The target was an ASCH/PUA domain-containing protein from Bacilli.

Target sequence: MNQRVQFVTLLPIKERYTVTHDLKILPKYFDAVCDGWKPFEVRKNDRNYQVGDLLNLNEWTPDRGYMGGSVTRKVSYVLSNPDYVKEGFVILGLCHPEA

Starting nanobody, numbered sequentially along its chain: AVQLQASGGGFVQPGGSLRLSCAASGFDFRKSSMGWFRQAPGKEREFVSAIMPNTDVRYYADSVKGRFTISRDNSKNTVYLQMNSLRAEDTATYYCARGAGGNRRGVKDVKNFDVWGQGTQVTVSS

Computed backbone of the complex, before any changes:
Amino acid sequence: MNQRVQFVTLLPIKERYTVTHDLKILPKYFDAVCDGWKPFEVRKNDRNYQVGDLLNLNEWTPDRGYMGGSVTRKVSYVLSNPDYVKEGFVILGLCHPEA
Amino acid sequence: AVQLQASGGGFVQPGGSLRLSCAASGFDFRKSSMGWFRQAPGKEREFVSAIMPNTDVRYYADSVKGRFTISRDNSKNTVYLQMNSLRAEDTATYYCARGAGGNRRGVKDVKNFDVWGQGTQVTVSS
């Protein structure tokens, strides 16, 4: 009786594409991100942010809408520990996309 | 002498793409904001896009956002405008310009640009 070689069937692992998120940002925070003083974003955790994702931070106000400014950053870190971050929110560390 | 030379214009059908280039010389390109403006016959020159120095901060007119992308290559002293999904209303002479400095939001104002290239014609028609 021949022994059959058994192969473990591996489910395909779907590689996640780098996602680009378009987000609104108020002018004072936009300026701080652009100038390097605010290397993080606090966001509702509703977009499955991952390290390596890109953020297009689009300058916007409720009174004037989009103001035309945009800055791109890369997520370098995702902080969601509920001891330090309000439930349902995440803090995203930012770096330059070329770094 | 400070010079800006725009190129890459042409005739294209609606929905098509063009890439404009603006080669700069005679100044420290790395420290300058750069902009694209356009002017259709009978209209005033209008803001299209701008890019700040040393950062990835960009500005777009509402009419082009999502379709046009500004970029820069500091090693070639060149700013680019990638124009996708072109429409008849994009037909104009496109001018590149160097910002005179100041507030980053001032880059939408033609008065805040102190050096201008010769235009390159973009025509979008069937």

All structures and binding outcomes here were computed, not measured.

## Mutant 1: V57I/Y59S

The first mutant carried V57I/Y59S in CDR2 and was predicted to bind less strongly than the starting nanobody. One swap enlarged a branched hydrophobic side chain, and the other traded an aromatic ring for a small polar group. Neither design could be placed reliably on the target, so contacts could not explain the difference. The starting sequence remained the template, meaning the best design so far, on which the next mutant was built.

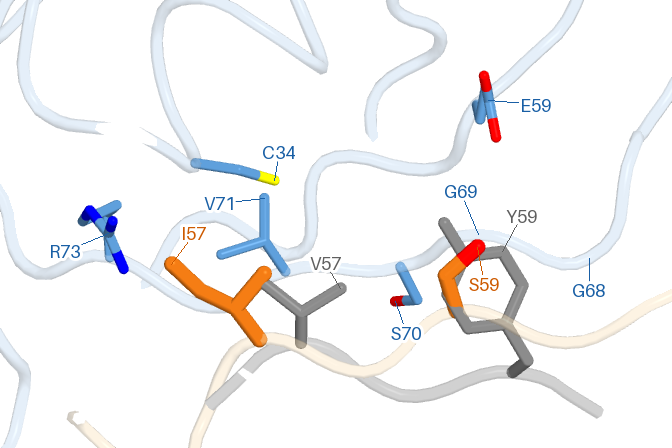
V57I/Y59S with target C34, E59, G68 to V71 and R73, showing old side chains in gray, new ones in orange and target residues in blue. Dashes in these pictures mark polar contacts in a single prediction; a bond that most other predictions lack is treated as absent in the text.

## Mutant 2: R58Y

Relative to the template, R58Y in CDR2 was expected to bind better. A well-defined complex now emerged. The backbone of binder Y58 hydrogen-bonded to that of target S70, as neighboring strands do in a sheet. The tyrosine also lay against S70 and formed hydrogen bonds with target N56 and T72. A rigid ring with a polar tip plausibly suited this strand surface better than a flexible, charged arginine. R58Y was carried forward.

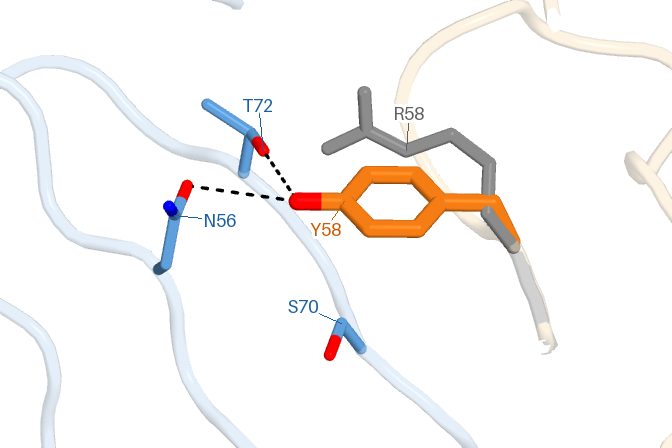
R58Y with target N56, S70 and T72.

## Mutant 3: K108S

K108S in CDR3 appeared to impair predicted binding. In the template, binder K108 donated a hydrogen bond to the backbone of M67, in a target loop. With serine there, the nanobody's placement became uncertain. The shorter side chain may have been unable to reach the loop, and the template kept its lysine.

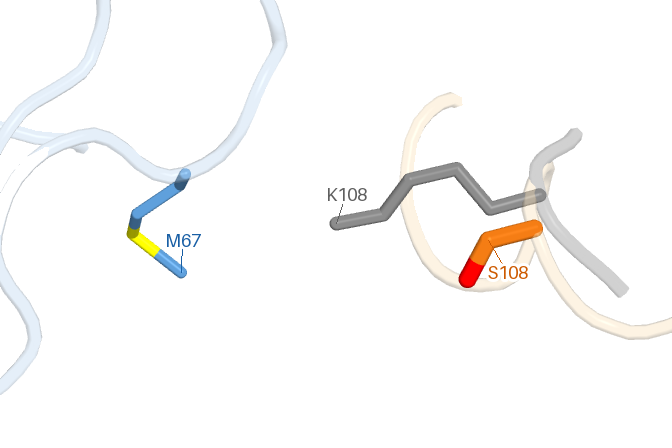
K108S with target M67.

## Mutant 4: D56S

The D56S mutant, altered in CDR2, was computed to bind more strongly than the template. Binder D56 had formed a salt bridge with target R73 and a hydrogen bond with H96. Serine gave these up but kept the backbone pairing with target T72 and the packing against T72 and P97.

The lost contacts did not explain the gain. One possibility was that stripping water from a carboxylate cost more than its interactions repaid, so that a small neutral residue fitted more comfortably. D56S joined R58Y in the template.

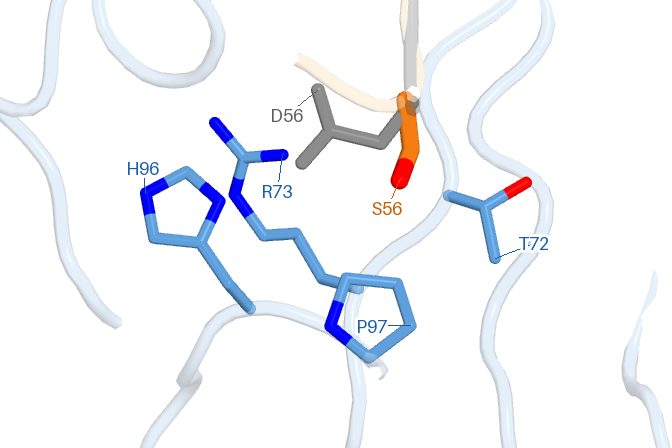
D56S with target T72, R73, H96 and P97.

## Mutant 5: N54Y

Compared with the template, N54Y in CDR2 was predicted to bind far worse. Binder N54 had no persistent contact with the target, yet the mutant lacked a dependable binding mode. No lost contact accounted for this. Asparagine often supports tight turns, so a bulky tyrosine may have distorted the loop leading into the binding strand. The swap was dropped.

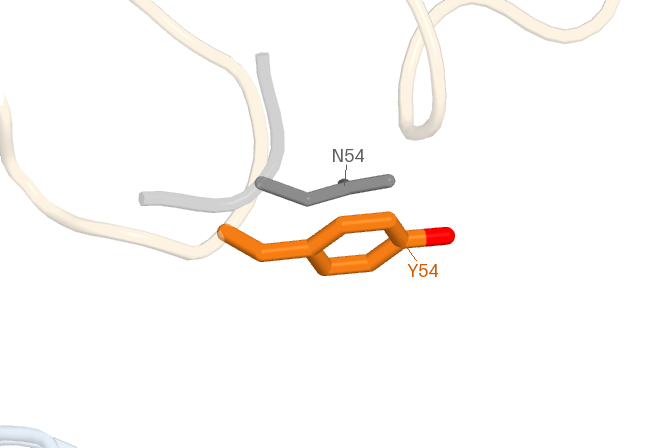
N54Y, with no target residue close enough to be drawn.

## Mutant 6: R104G

R104G in CDR3 appeared to weaken modelled binding severely. Binder R104 had faced a helical part of the target, forming salt bridges with D31 and D35 and resting against C34. Glycine removed both the charge and the long side chain while making the backbone more flexible, and no convincing complex remained. The template retained R104.

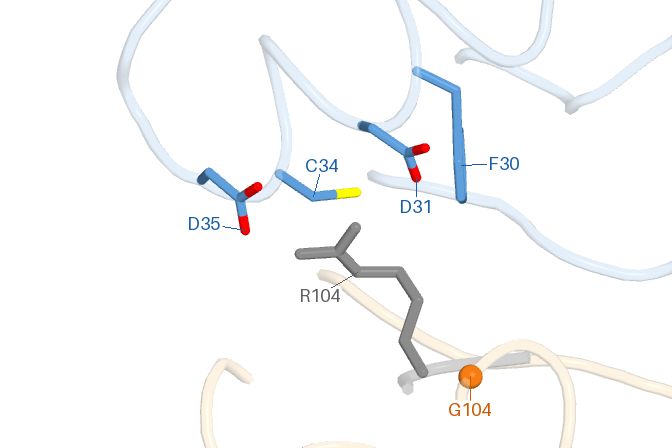
R104G laid onto the earlier design's pose, with target F30, D31, C34 and D35.

## Mutant 7: R104V

R104V, at the same position, gave a mutant expected to bind much less strongly than the template. Its position on the target was again unresolved. Valine offered hydrophobic surface without glycine's flexibility, but it could not replace arginine's salt bridges to target D31 and D35. Together, the two swaps suggested that this acidic patch called for reach and positive charge, and that a looser backbone was not the whole problem. R104 stayed.

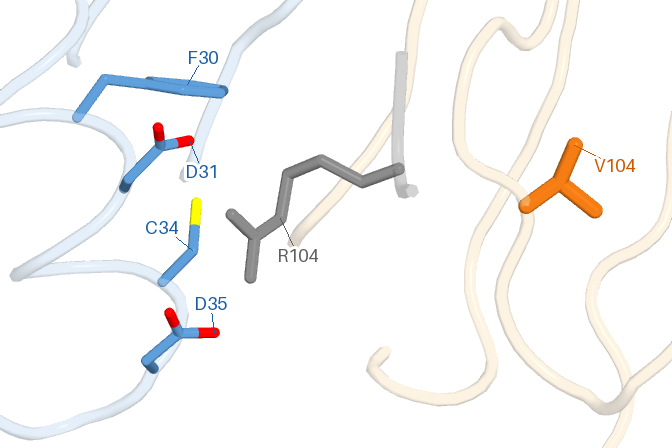
R104V laid onto the earlier design's pose, with target F30, D31, C34 and D35.

## Mutant 8: S56F/R105I

Relative to the template, S56F/R105I was computed to bind far worse. Binder S56 had sat against target T72 and P97, while R105 in CDR3 formed salt bridges with target D31 and E59. The mutant could not be positioned with confidence. Phenylalanine may have crowded the site occupied by serine, and isoleucine had no charge to offer the acidic residues, but the two effects could not be separated. Neither swap was kept.

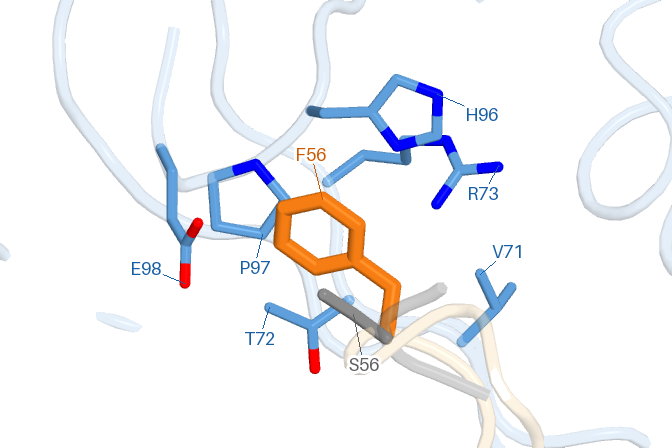
S56F laid onto the earlier design's pose, with target V71 to R73 and H96 to E98.

## Mutant 9: S56A

S56A appeared to reduce predicted binding. Binder A56 preserved the backbone hydrogen bond with target T72 and still touched P97, but the packing against T72 was lost. Since alanine is serine without its hydroxyl, small size alone seemed insufficient. Taken with the aspartate comparison, this pointed to a preference for a small, polar, uncharged side chain. The template kept S56.

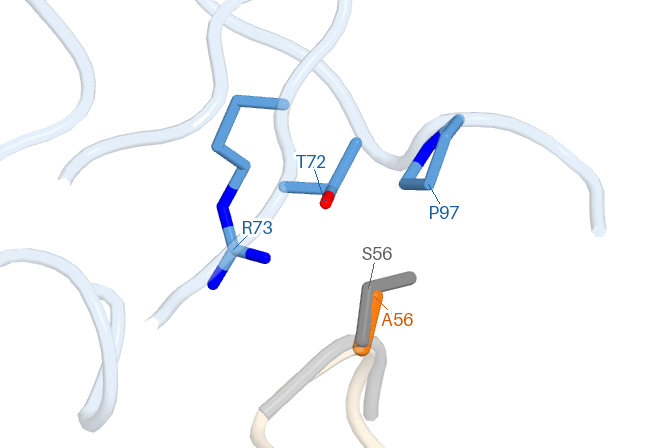
S56A with target T72, R73 and P97.

## Mutant 10: Y58T

The Y58T mutant was predicted to bind less strongly than the template. Binder T58 maintained the backbone pairing with target S70 but lost tyrosine's packing on that residue and its hydrogen bonds to N56 and T72. Threonine also carries a hydroxyl and suits strands well, but it presumably held that group too close to the backbone to reach the same partners. Y58 was retained.

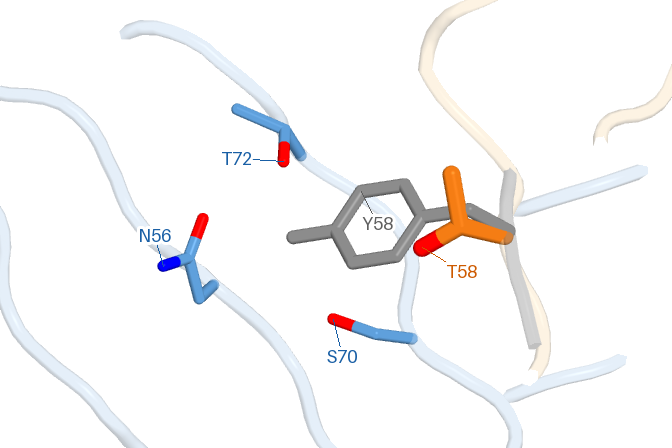
Y58T with target N56, S70 and T72.

## Mutant 11: Y58N/Y59M

Against the template, Y58N/Y59M was expected to bind much worse. These swaps removed adjacent aromatic rings from CDR2: binder Y58 had engaged target N56, S70 and T72, and binder Y59 had lain over target G68 and G69. No reliable arrangement of the complex remained. The loss of flat packing surfaces was a likely cause, although neither swap could be singled out. The template was unchanged.

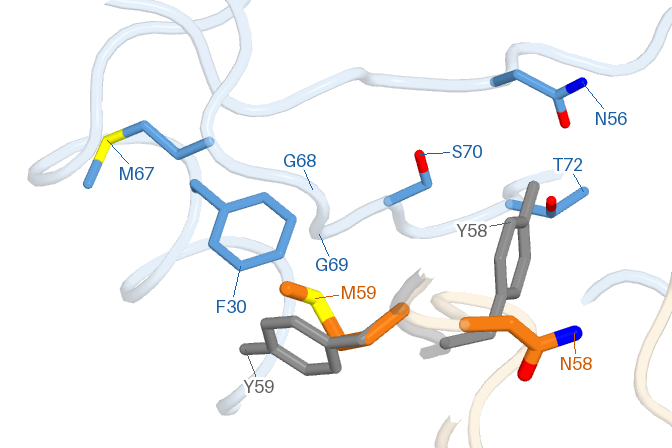
Y58N/Y59M laid onto the earlier design's pose, with target F30, N56, M67 to S70 and T72.

## Mutant 12: Y59H

Y59H alone appeared to impair computed binding greatly. Target G68 and G69, having no side chains, offered bare backbone on which the ring of binder Y59 had rested. With histidine, the nanobody no longer had a well-defined position. Histidine is aromatic too, but its smaller, more polar ring probably covered this surface poorly. The template kept Y59.

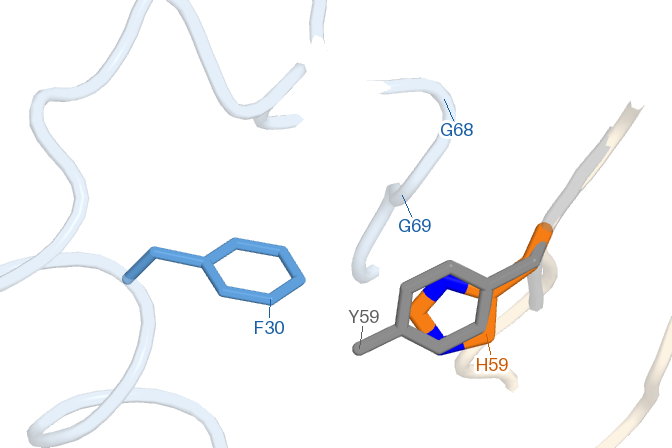
Y59H laid onto the earlier design's pose, with target F30, G68 and G69.

## Mutant 13: G106A/K108M

The CDR3 mutant G106A/K108M was predicted to bind far more strongly than the template. Binder residue 106 made no lasting target contact as either glycine or alanine. At binder position 108, lysine's hydrogen bond to the backbone of target M67 gave way to a methionine that only grazed M67 and G68.

These contacts did not explain so large a gain. Alanine may have stiffened the loop carrying R104 and R105. Methionine, unlike the serine tried earlier, kept a long side chain at 108, which suggested that length mattered more there than the hydrogen bond. Neither swap was tested alone, and both entered the template.

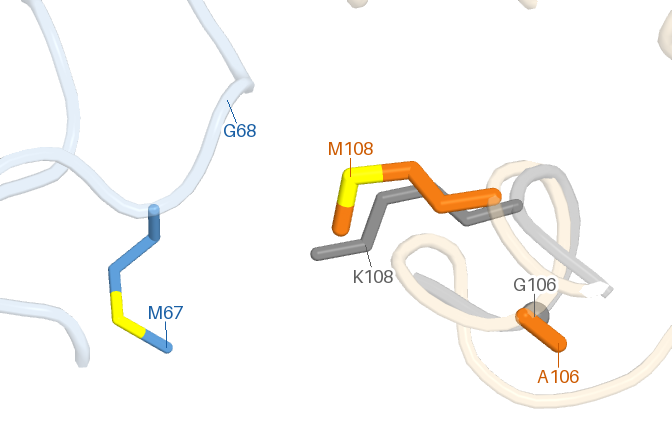
G106A/K108M with target M67 and G68.

## Mutant 14: T55K/M108K

Relative to the new template, T55K/M108K was expected to bind about equally well. In CDR2, binder T55 had only brushed target E98, whereas K55 formed a salt bridge with it. The restored K108 regained its hydrogen bond to the backbone of target M67.

The added polar contacts thus brought no net benefit, perhaps because water competed well for these groups. The result hinted that G106A had supplied much of the preceding gain, although T55K could have masked a cost of losing methionine. The template kept T55 and M108.

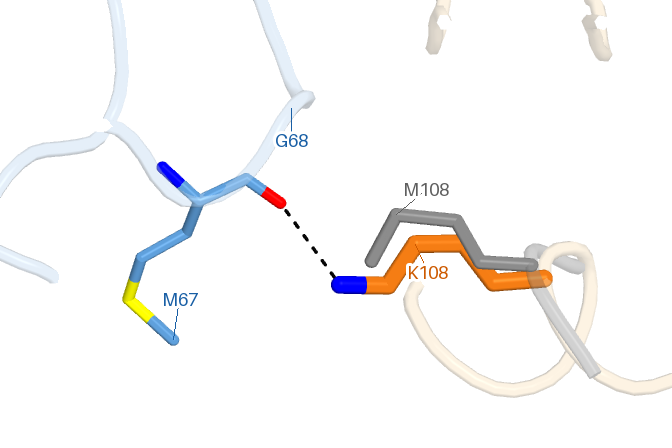
M108K with target M67 and G68.

## Mutant 15: D28T

D28T in CDR1 appeared to leave predicted binding essentially unchanged. Neither aspartate nor threonine at this binder position engaged the target consistently, which fitted the lack of response to removing a negative charge. The swap was not carried forward.

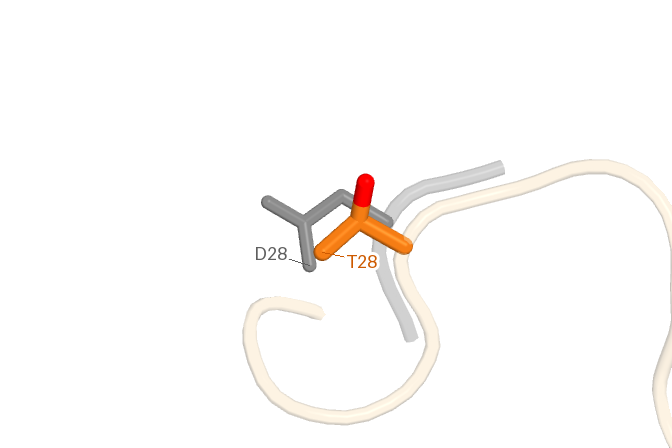
D28T, with no target residue near enough to be drawn.

## Mutant 16: R105Y

The R105Y mutant was computed to bind far less strongly than the template. Binder R105 had linked target D31, in a helix, and E59, in a strand, through salt bridges. With tyrosine, the binding mode became uncertain. A large side chain able to donate a hydrogen bond was apparently no substitute for positive charge between these carboxylates. That reading also fitted the earlier mutant containing R105I. The arginine stayed.

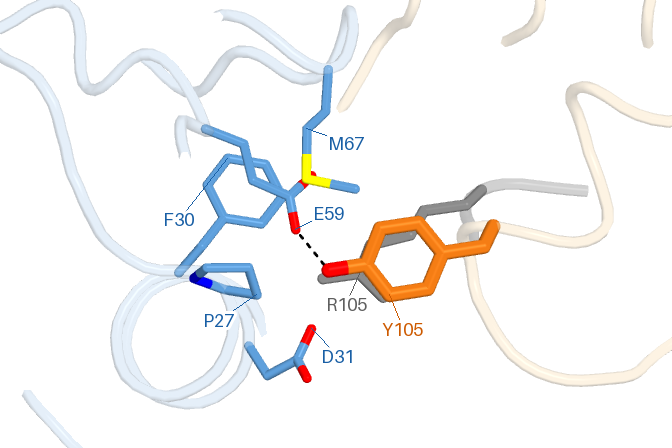
R105Y with target P27, F30, D31, E59 and M67.

## Mutant 17: Y58T/G99S

Compared with the template, Y58T/G99S was predicted to bind worse. Binder T58 again kept only the backbone pairing with target S70, losing the packing there and the hydrogen bonds to N56 and T72. Binder residue 99, in CDR3, had no stable target contact before or after. Since Y58T had already been unfavorable alone, it was the likelier cause, while the effect of G99S remained unknown. Neither swap was kept.

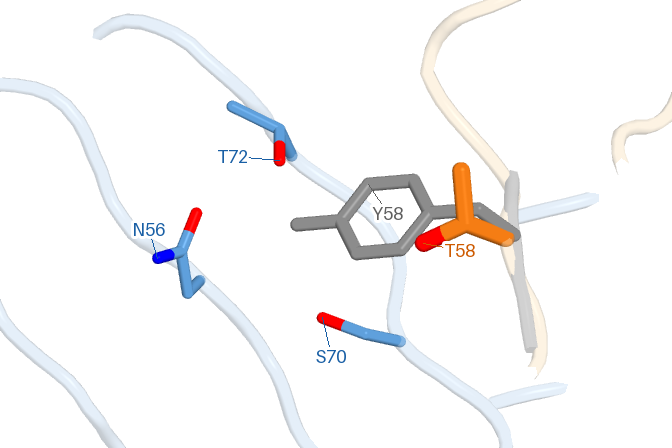
Y58T with target N56, S70 and T72.

## The final design and what the target favored

The best design overall was mutant 13, which carried D56S/R58Y/G106A/K108M. It had a confidently modelled interface and was predicted to bind far better than the starting nanobody.

Final sequence: AVQLQASGGGFVQPGGSLRLSCAASGFDFRKSSMGWFRQAPGKEREFVSAIMPNTSVYYYADSVKGRFTISRDNSKNTVYLQMNSLRAEDTATYYCARGAGGNRRAVMDVKNFDVWGQGTQVTVSS

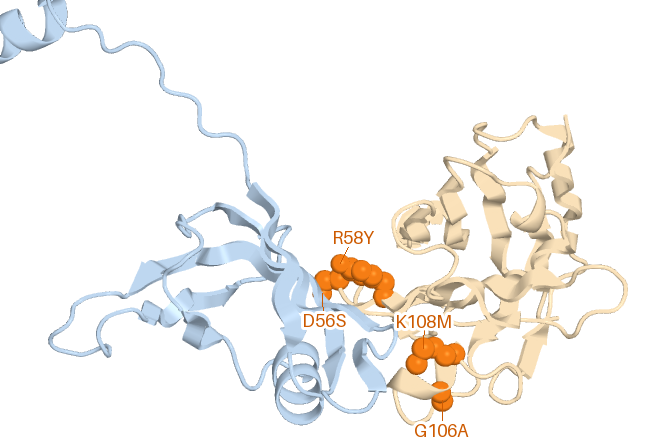
The whole final complex, with the target in pale blue, the binder in pale orange and the side chains that differ from the start as orange spheres.

The predictions favored a binder that paired its backbone with the target stretch from G68 to T72. Binder S56, Y58 and framework Y60 made these hydrogen bonds with target T72, S70 and G68, respectively. Position 56 did best with a small, neutral, polar serine, which in the final complex also hydrogen-bonded to target R73 and packed against P97. Position 58 favored a tyrosine that could lie on target S70 and reach N56 and T72, and position 59 favored another to cover target G68 and G69. Binder V57 added hydrophobic contact with target C34 and V71, although it was never varied alone.

The predictions also favored long, positively charged side chains in CDR3, with binder R104 meeting target D31 and D35 while lying against F30 and C34, and binder R105 meeting target D31 and E59. Nearby, the binder did best with alanine at 106 combined with a long side chain at 108. The changes to avoid, by these predictions, were replacing either arginine with a neutral residue, shrinking the tyrosines at 58 and 59, placing aspartate or alanine at 56, shortening 108 to serine, and putting a bulky ring at 54, even though the asparagine there made no lasting contact with the target.